Side-chain preferences of a nanobody against a fibronectin type III-like domain

A surface built from β-strands and their adjoining loops poses a mixed chemical problem. Nonpolar side chains lie beside charged ones and exposed backbone groups, so a binder must cover the former while replacing the hydrogen bonds that the latter make with water. The target here, a fibronectin type III-like domain-containing protein from Bacteroidota, presents such a site to a nanobody of 117 residues.

The target sequence is: MKCICSKSGAIAQRVSNANPKGNQTIQSSVTLTNNGNYDGAEVVQPYIRDLVGSITRPVKELKGFKKIFLKKGESQKVTFDISPEDLKFYDNNLKYDWEAGEFVVMIGTDSENVTQTKINWTK

The starting nanobody is: QWQLVESGGGLVQAGGSLRLSCTASGFTFKTLMMGWYRQTAGNEREWVAFILADGDPSYADSVKGRFTISRDNAKNTVYLQMNSLKPEDTAVYYCAATSFRSERYSWGQGTPVTVSS

The predicted pose of the binder on its target:
Amino acid sequence: MKCICSKSGAIAQRVSNANPKGNQTIQSSVTLTNNGNYDGAEVVQPYIRDLVGSITRPVKELKGFKKIFLKKGESQKVTFDISPEDLKFYDNNLKYDWEAGEFVVMIGTDSENVTQTKINWTK
Amino acid sequence: QWQLVESGGGLVQAGGSLRLSCTASGFTFKTLMMGWYRQTAGNEREWVAFILADGDPSYADSVKGRFTISRDNAKNTVYLQMNSLKPEDTAVYYCAATSFRSERYSWGQGTPVTVSS
């Protein structure tokens, strides 16, 4: 089973607002196409990485996933909501909060099929 | 297992230039986000620059206009061109990488840079 989410798939990842502010919610979407020879399921996983931290921080984790079924040759759009809650982490004082800055939204099915988009979130 | 190896550090006079290199092995380089950090004794590592898989760069304010990050996917290598160097740029420079599912950055061993006045 093979699905392709390519780099020409800048088409494949779109964000509703690359410069959100405060507690806005934005959407990121990807279009996956089954270019393989079989019908099958794919697990689509979003990750959020803090591009710049004020100090070394853990890389942001998976914020949900979606399983989709694609017939041979079929394409589907998959959408994820992202909000400041998804950006929060525990700091050295165990405060659970987020920091303004640049983040990278990664959406993919495996290490070879992933798209990346920068967002700049301000307070 | 994957490895990051930095090179290109050294001693340079203020106003000079150096080009750092970092070669990655053991994973799919084309999808990595790559970056450079630096560290002085007794301090935490400071972010310098990042480059996305598609070549989109970002820089810390302290180095904008002086440093340029680039990548060569055919050679699995990321570069940091450092121009107009200042004594304040003296540090050990570390290459960093992260991938789609990695919860942690992978780090190189570091390459020291000394900028004399």

All structures and changes in binding described here are computed, not measured. Residues are numbered sequentially along each chain, not by an antibody convention. Each mutant is made from the best design so far and compared with it.

The S58Y+F100H mutant looks, in prediction, like a far worse binder than the starting design. In that design, Ser58 of CDR2 hydrogen-bonds to the target's Glu102 and Lys118, while Phe100 of CDR3 lies against a broad target patch that includes Tyr47, Met106, Gly108 and Val114. The mutant cannot be placed reliably on the target. Tyrosine may crowd a polar site, and histidine may be too polar to replace a phenyl ring, but the two effects cannot be separated. Neither mutation is kept.

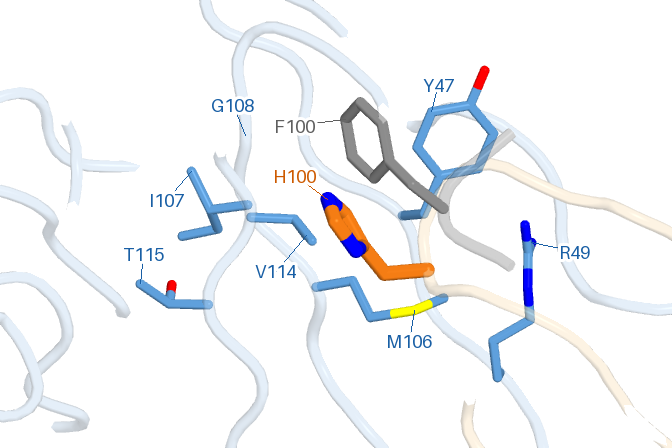
F100H is laid onto the earlier design's pose, with the old side chain in gray, the new one in orange and target residues, including Tyr47, Met106 and Val114, in blue. The close-ups each come from a single predicted structure, whose polar contacts are dashed; the text follows the consensus of the predictions, so the two can differ.

In the presence of S102A, predicted binding appears essentially unaffected. This CDR3 residue hydrogen-bonds to the target's Arg49 through its backbone, which alanine does too, so the hydroxyl seems dispensable. Elsewhere, binder Phe100 picks up target Ser111, while binder Thr31 loses its packing against target Glu112 and Val114. The starting design is retained.

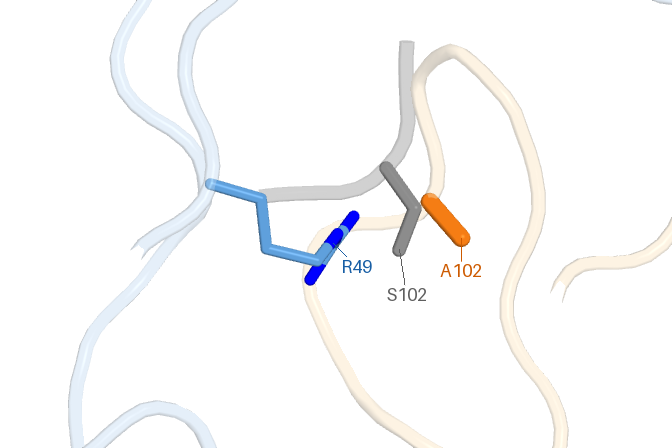
S102A is shown beside the target's Arg49.

The T31I mutant shows reduced binding in the model. Thr31, in CDR1, hydrogen-bonds to the backbone of target Ser111, rests against Glu112 and Val114, and bonds through its own backbone to target Gln116. Isoleucine only grazes Ser111 and Glu112, and the bond from binder Ala53 to Gln116 also disappears. Both side chains are β-branched, which suggests that threonine's hydroxyl or its smaller size is what seats the loop. Threonine stays.

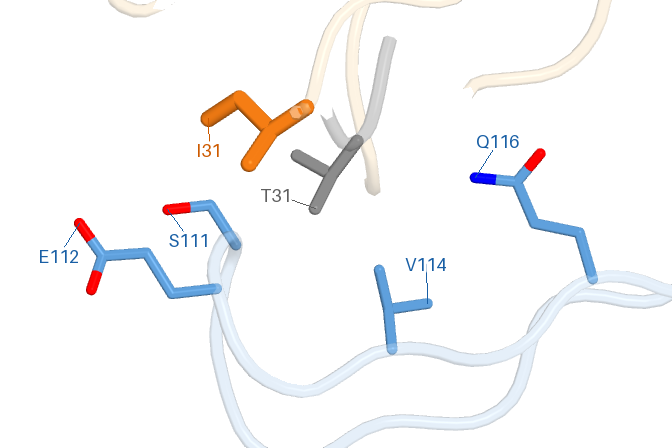
T31I is shown with the target's Ser111, Glu112, Val114 and Gln116.

For binding to the target, M33Y is predicted to be detrimental. Met33 of CDR1 lies across the target's Val104, Met106 and Gln116. Tyrosine keeps Met106 and forms a hydrogen bond to Gln116, but gives up Val104, and binder Thr31 loses its hold on target Ser111, Glu112 and Val114. The rigid ring probably displaces the neighbouring part of the loop, at a cost the new bond does not repay. The mutation is set aside.

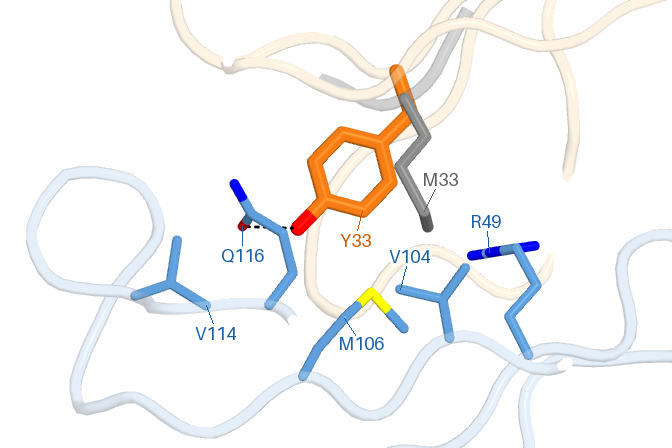
M33Y is shown among target residues including Val104, Met106 and Gln116.

Binding after A53P is expected to be far weaker. Ala53, in CDR2, makes a backbone hydrogen bond to the target's Gln116, whereas the proline mutant yields no trustworthy bound structure. Proline lacks an amide hydrogen and restricts backbone geometry, and either property could disrupt this main-chain pairing. Alanine is retained.

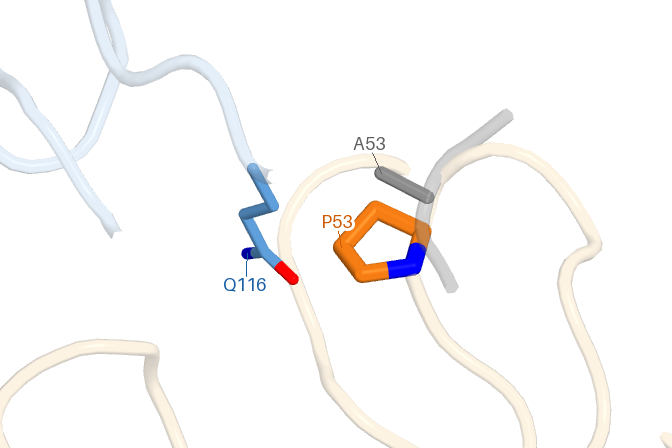
A53P is shown next to the target's Gln116.

The F100Q mutant is modelled as a far worse binder than the starting design. With the ring that covers target Tyr47, Met106, Gly108 and Val114 removed, the nanobody has no well-defined position on the target. A flexible, polar amide is presumably a poor substitute for a flat nonpolar face. This single mutation shows that position 100 is sensitive in its own right, and phenylalanine stays.

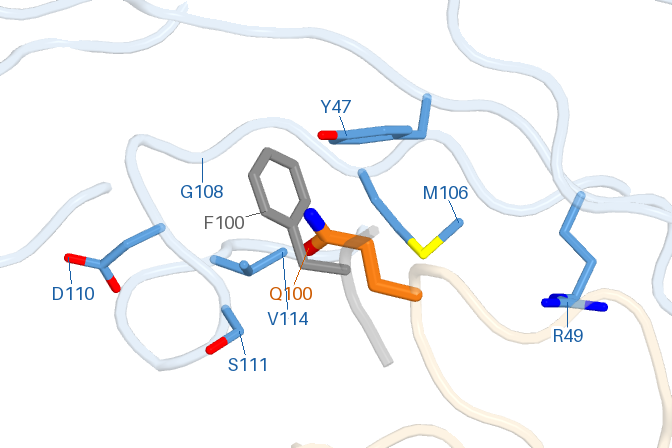
F100Q is shown with target residues including Tyr47, Met106, Gly108 and Val114.

In the presence of L52Y, computed binding appears greatly diminished. Leu52 of CDR2 sits against the target's Val104 and Lys118, a natural setting for an aliphatic group, since lysine has a long hydrocarbon stem. No dependable complex emerges with tyrosine, so it is only an inference that the ring is too large or its hydroxyl badly placed. The starting design remains the best so far.

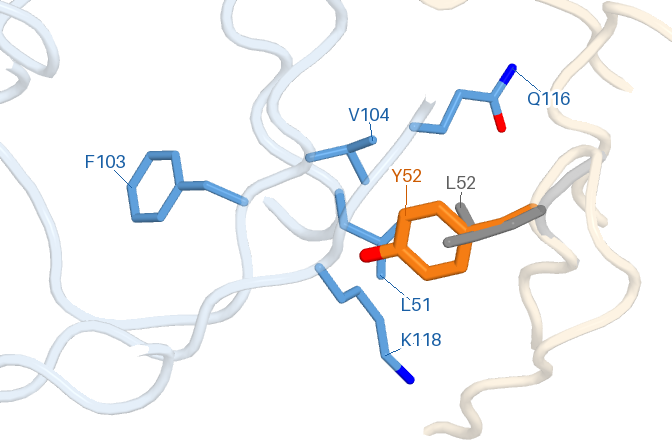
L52Y is laid onto the earlier design's pose, near the target's Leu51, Val104, Gln116 and Lys118.

The M33I mutant shows improved predicted binding. Isoleucine preserves methionine's contacts with target Val104, Met106 and Gln116, and also reaches Leu51. Nearby, binder Phe50 gains packing against target Val52, Val104 and Lys118. Set beside the tyrosine result, this suggests that a compact, branched side chain fills the nonpolar patch while letting its neighbours approach. M33I is carried forward.

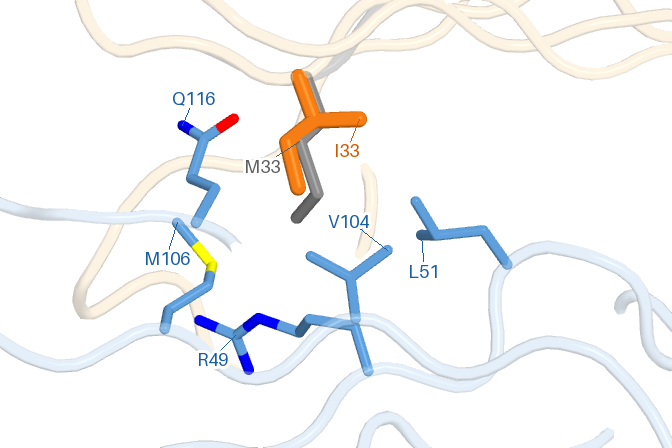
M33I is shown with the target's Leu51, Val104, Met106 and Gln116.

For binding to the target, L52Q is computed to be strongly detrimental relative to the M33I design. Leucine's packing against target Val104 and Lys118 gives way to a complex too uncertain to interpret. Glutamine is close to leucine in size, so polarity is the likelier problem here. Together with L52Y, the result points to a need for a nonpolar side chain of moderate bulk, and leucine is kept.

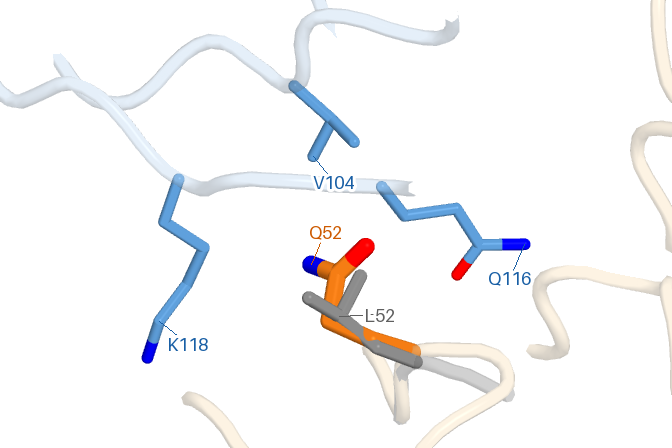
L52Q is laid onto the earlier design's pose, beside the target's Val104, Gln116 and Lys118.

Binding after S102A, now in the M33I background, is predicted to be about the same. The backbone hydrogen bond to target Arg49 again survives, as expected of an interaction that does not use the side chain. The mutation is not adopted.

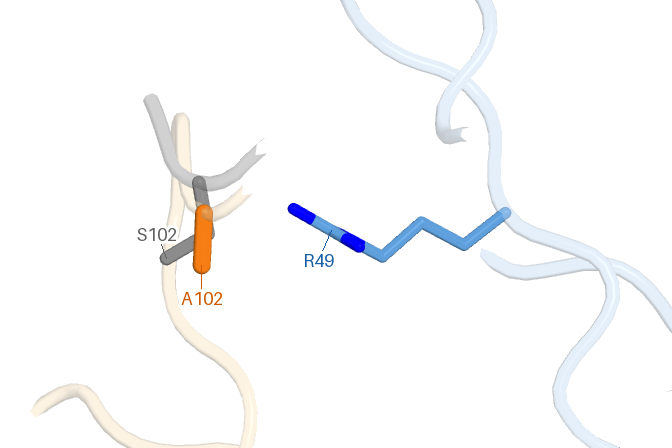
S102A is drawn with Arg49 of the target.

The Y105D mutant looks, by computation, like a better binder than the best design so far. Tyr105 of CDR3 hydrogen-bonds to the backbone of target Asp50 and leans on Leu51. Aspartate trades these contacts for a salt bridge with target Arg49. Binder Thr98 also comes against Arg49 and binder Thr28 against target Ser111, although binder Phe100 loses target Met106 and Ile107. Pairing with the arginine plausibly contributes, but so may the repacking that follows removal of a large ring. Y105D joins M33I.

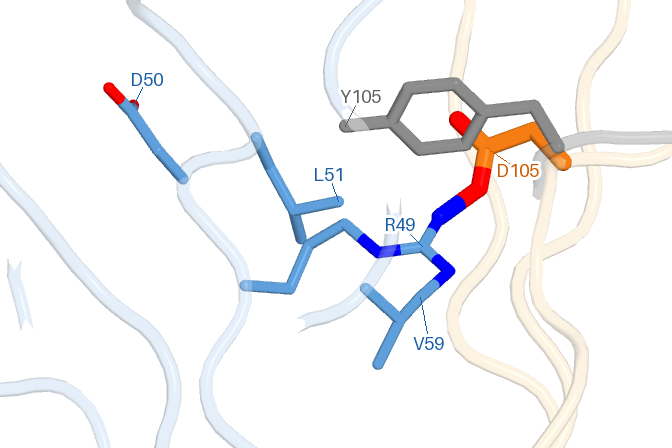
Y105D is shown with the target's Arg49, Asp50, Leu51 and Val59.

In the presence of S58P, modelled binding appears sharply diminished. The binder's serine hydrogen-bonds to the oppositely charged Glu102 and Lys118 of the target, whereas proline, which has no hydroxyl, merely brushes them. Binder Phe50 also loses its packing against target Val104 and Lys118. The penalty probably combines lost polar bonds with a disturbance of the surrounding CDR2 surface. Serine stays.

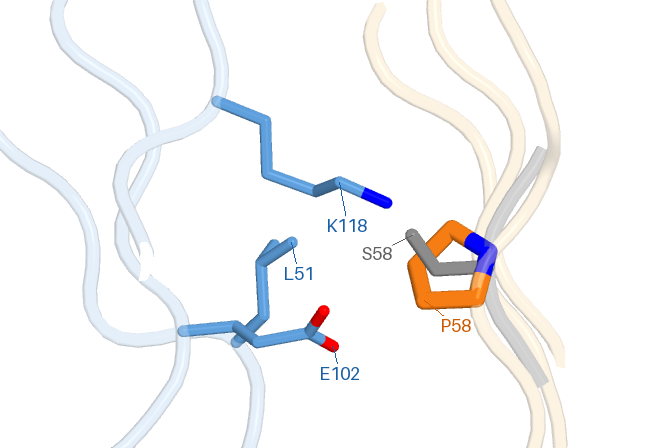
S58P is shown with the target's Leu51, Glu102 and Lys118.

The I33F+A53T mutant shows greatly reduced binding in the prediction. Of isoleucine's target partners, phenylalanine retains only Met106. Thr53 still hydrogen-bonds to target Gln116, but the nanobody shifts on the site, and its Thr28 and Thr31 lose contacts with the target loop around Ser111. The pattern recalls M33Y and is consistent with an aromatic ring fitting poorly at position 33, although A53T may share the responsibility. M33I+Y105D remains the best design so far.

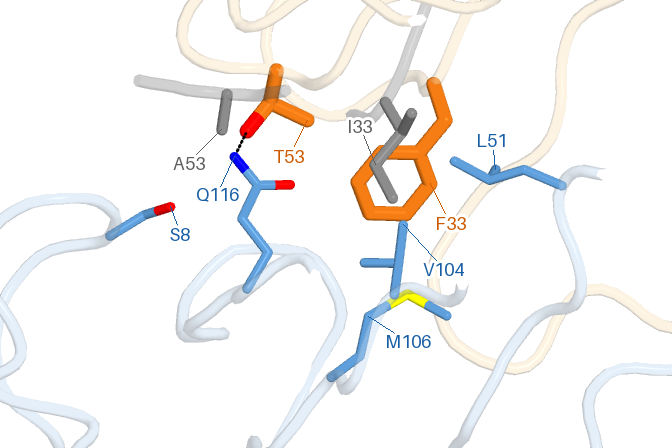
I33F+A53T is shown with target residues including Leu51, Val104, Met106 and Gln116.

For binding to the target, L32S+D105P is predicted to be beneficial. Position 32, in CDR1, makes only glancing contact with target Gln116, whether it holds leucine or serine. Pro105 abandons the salt bridge with target Arg49 and settles against Val59, while binder Phe50 gains contact with target Glu102 and binder Thr28 loses target Glu112. The salt bridge is therefore not indispensable. Proline may offer nonpolar packing and a stiffer CDR3, but neither mutation is tested alone, and the contacts reveal no role for the serine. Both are carried forward.

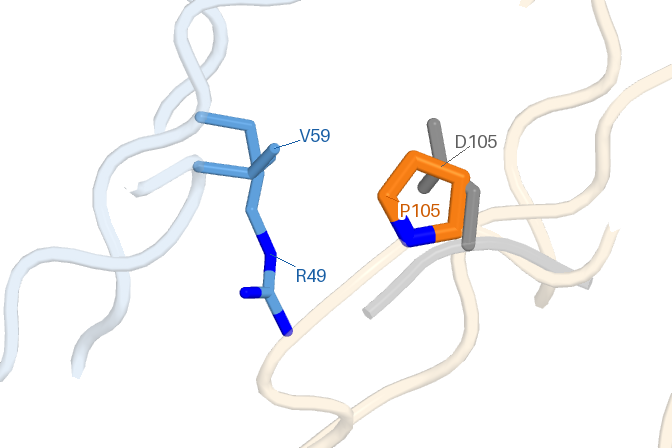
D105P is shown with the target's Arg49 and Val59.

Binding after S102A is expected to be about the same in this background too. Alanine maintains the main-chain bond to target Arg49, even with proline now nearby in CDR3. The design keeps its serine.

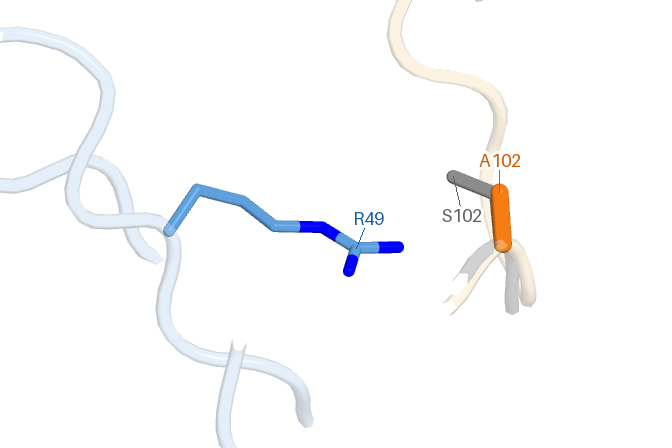
S102A appears alongside the target's Arg49.

The K30D+R101L mutant looks, in the model, like neither a better nor a worse binder than the best design so far. Lys30 of CDR1 forms a salt bridge with target Glu112, while aspartate finds no lasting partner. Arg101 of CDR3 hydrogen-bonds to target Gln45 and the backbone of Thr109 and lies against Tyr47, while leucine scarcely reaches this surface. The contacts do not explain why such losses cost so little, although exposed polar interactions often gain little over hydration. The pair is not adopted.

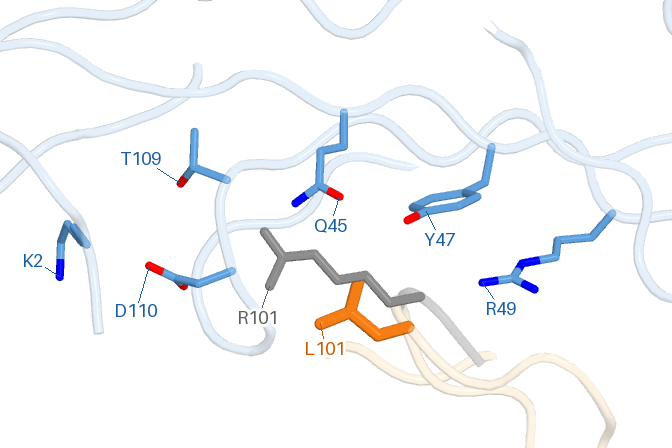
R101L is shown with target residues including Gln45, Tyr47, Arg49 and Thr109.

The best design overall is L32S+M33I+Y105P relative to the starting nanobody. It is predicted to bind far better than the start, and its interface is modelled with confidence.

Its sequence is: QWQLVESGGGLVQAGGSLRLSCTASGFTFKTSIMGWYRQTAGNEREWVAFILADGDPSYADSVKGRFTISRDNAKNTVYLQMNSLKPEDTAVYYCAATSFRSERPSWGQGTPVTVSS

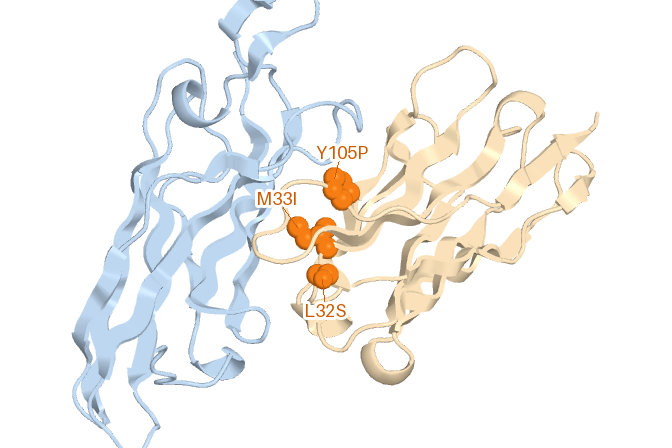
The whole final complex is shown with the target in pale blue, the binder in pale orange and the side chains that differ from the start as orange spheres.

The predictions favour a binder that covers the target's Leu51, Val104 and Met106 with closely fitting nonpolar groups: a compact isoleucine at position 33, phenylalanine at 50 and leucine at 52. They also favour a phenyl ring at position 100, over target Tyr47, Gly108 and Val114. Around these contacts they prefer small hydroxyl-bearing residues, with binder Thr31 facing the backbone of target Ser111 and binder Ser58 facing target Glu102 and Lys118, along with a backbone at position 53 that can bond to target Gln116. At binder position 105, aspartate ranks above tyrosine, and proline, accompanied by Ser32, ranks higher still.

The binder has more latitude at position 102, where alanine serves as well as serine, and at 30 and 101, which tolerate the joint change examined. The predictions argue against aromatic bulk at 33 or 52, polar replacements at 52 or 100, isoleucine at 31, and proline at 53 or 58.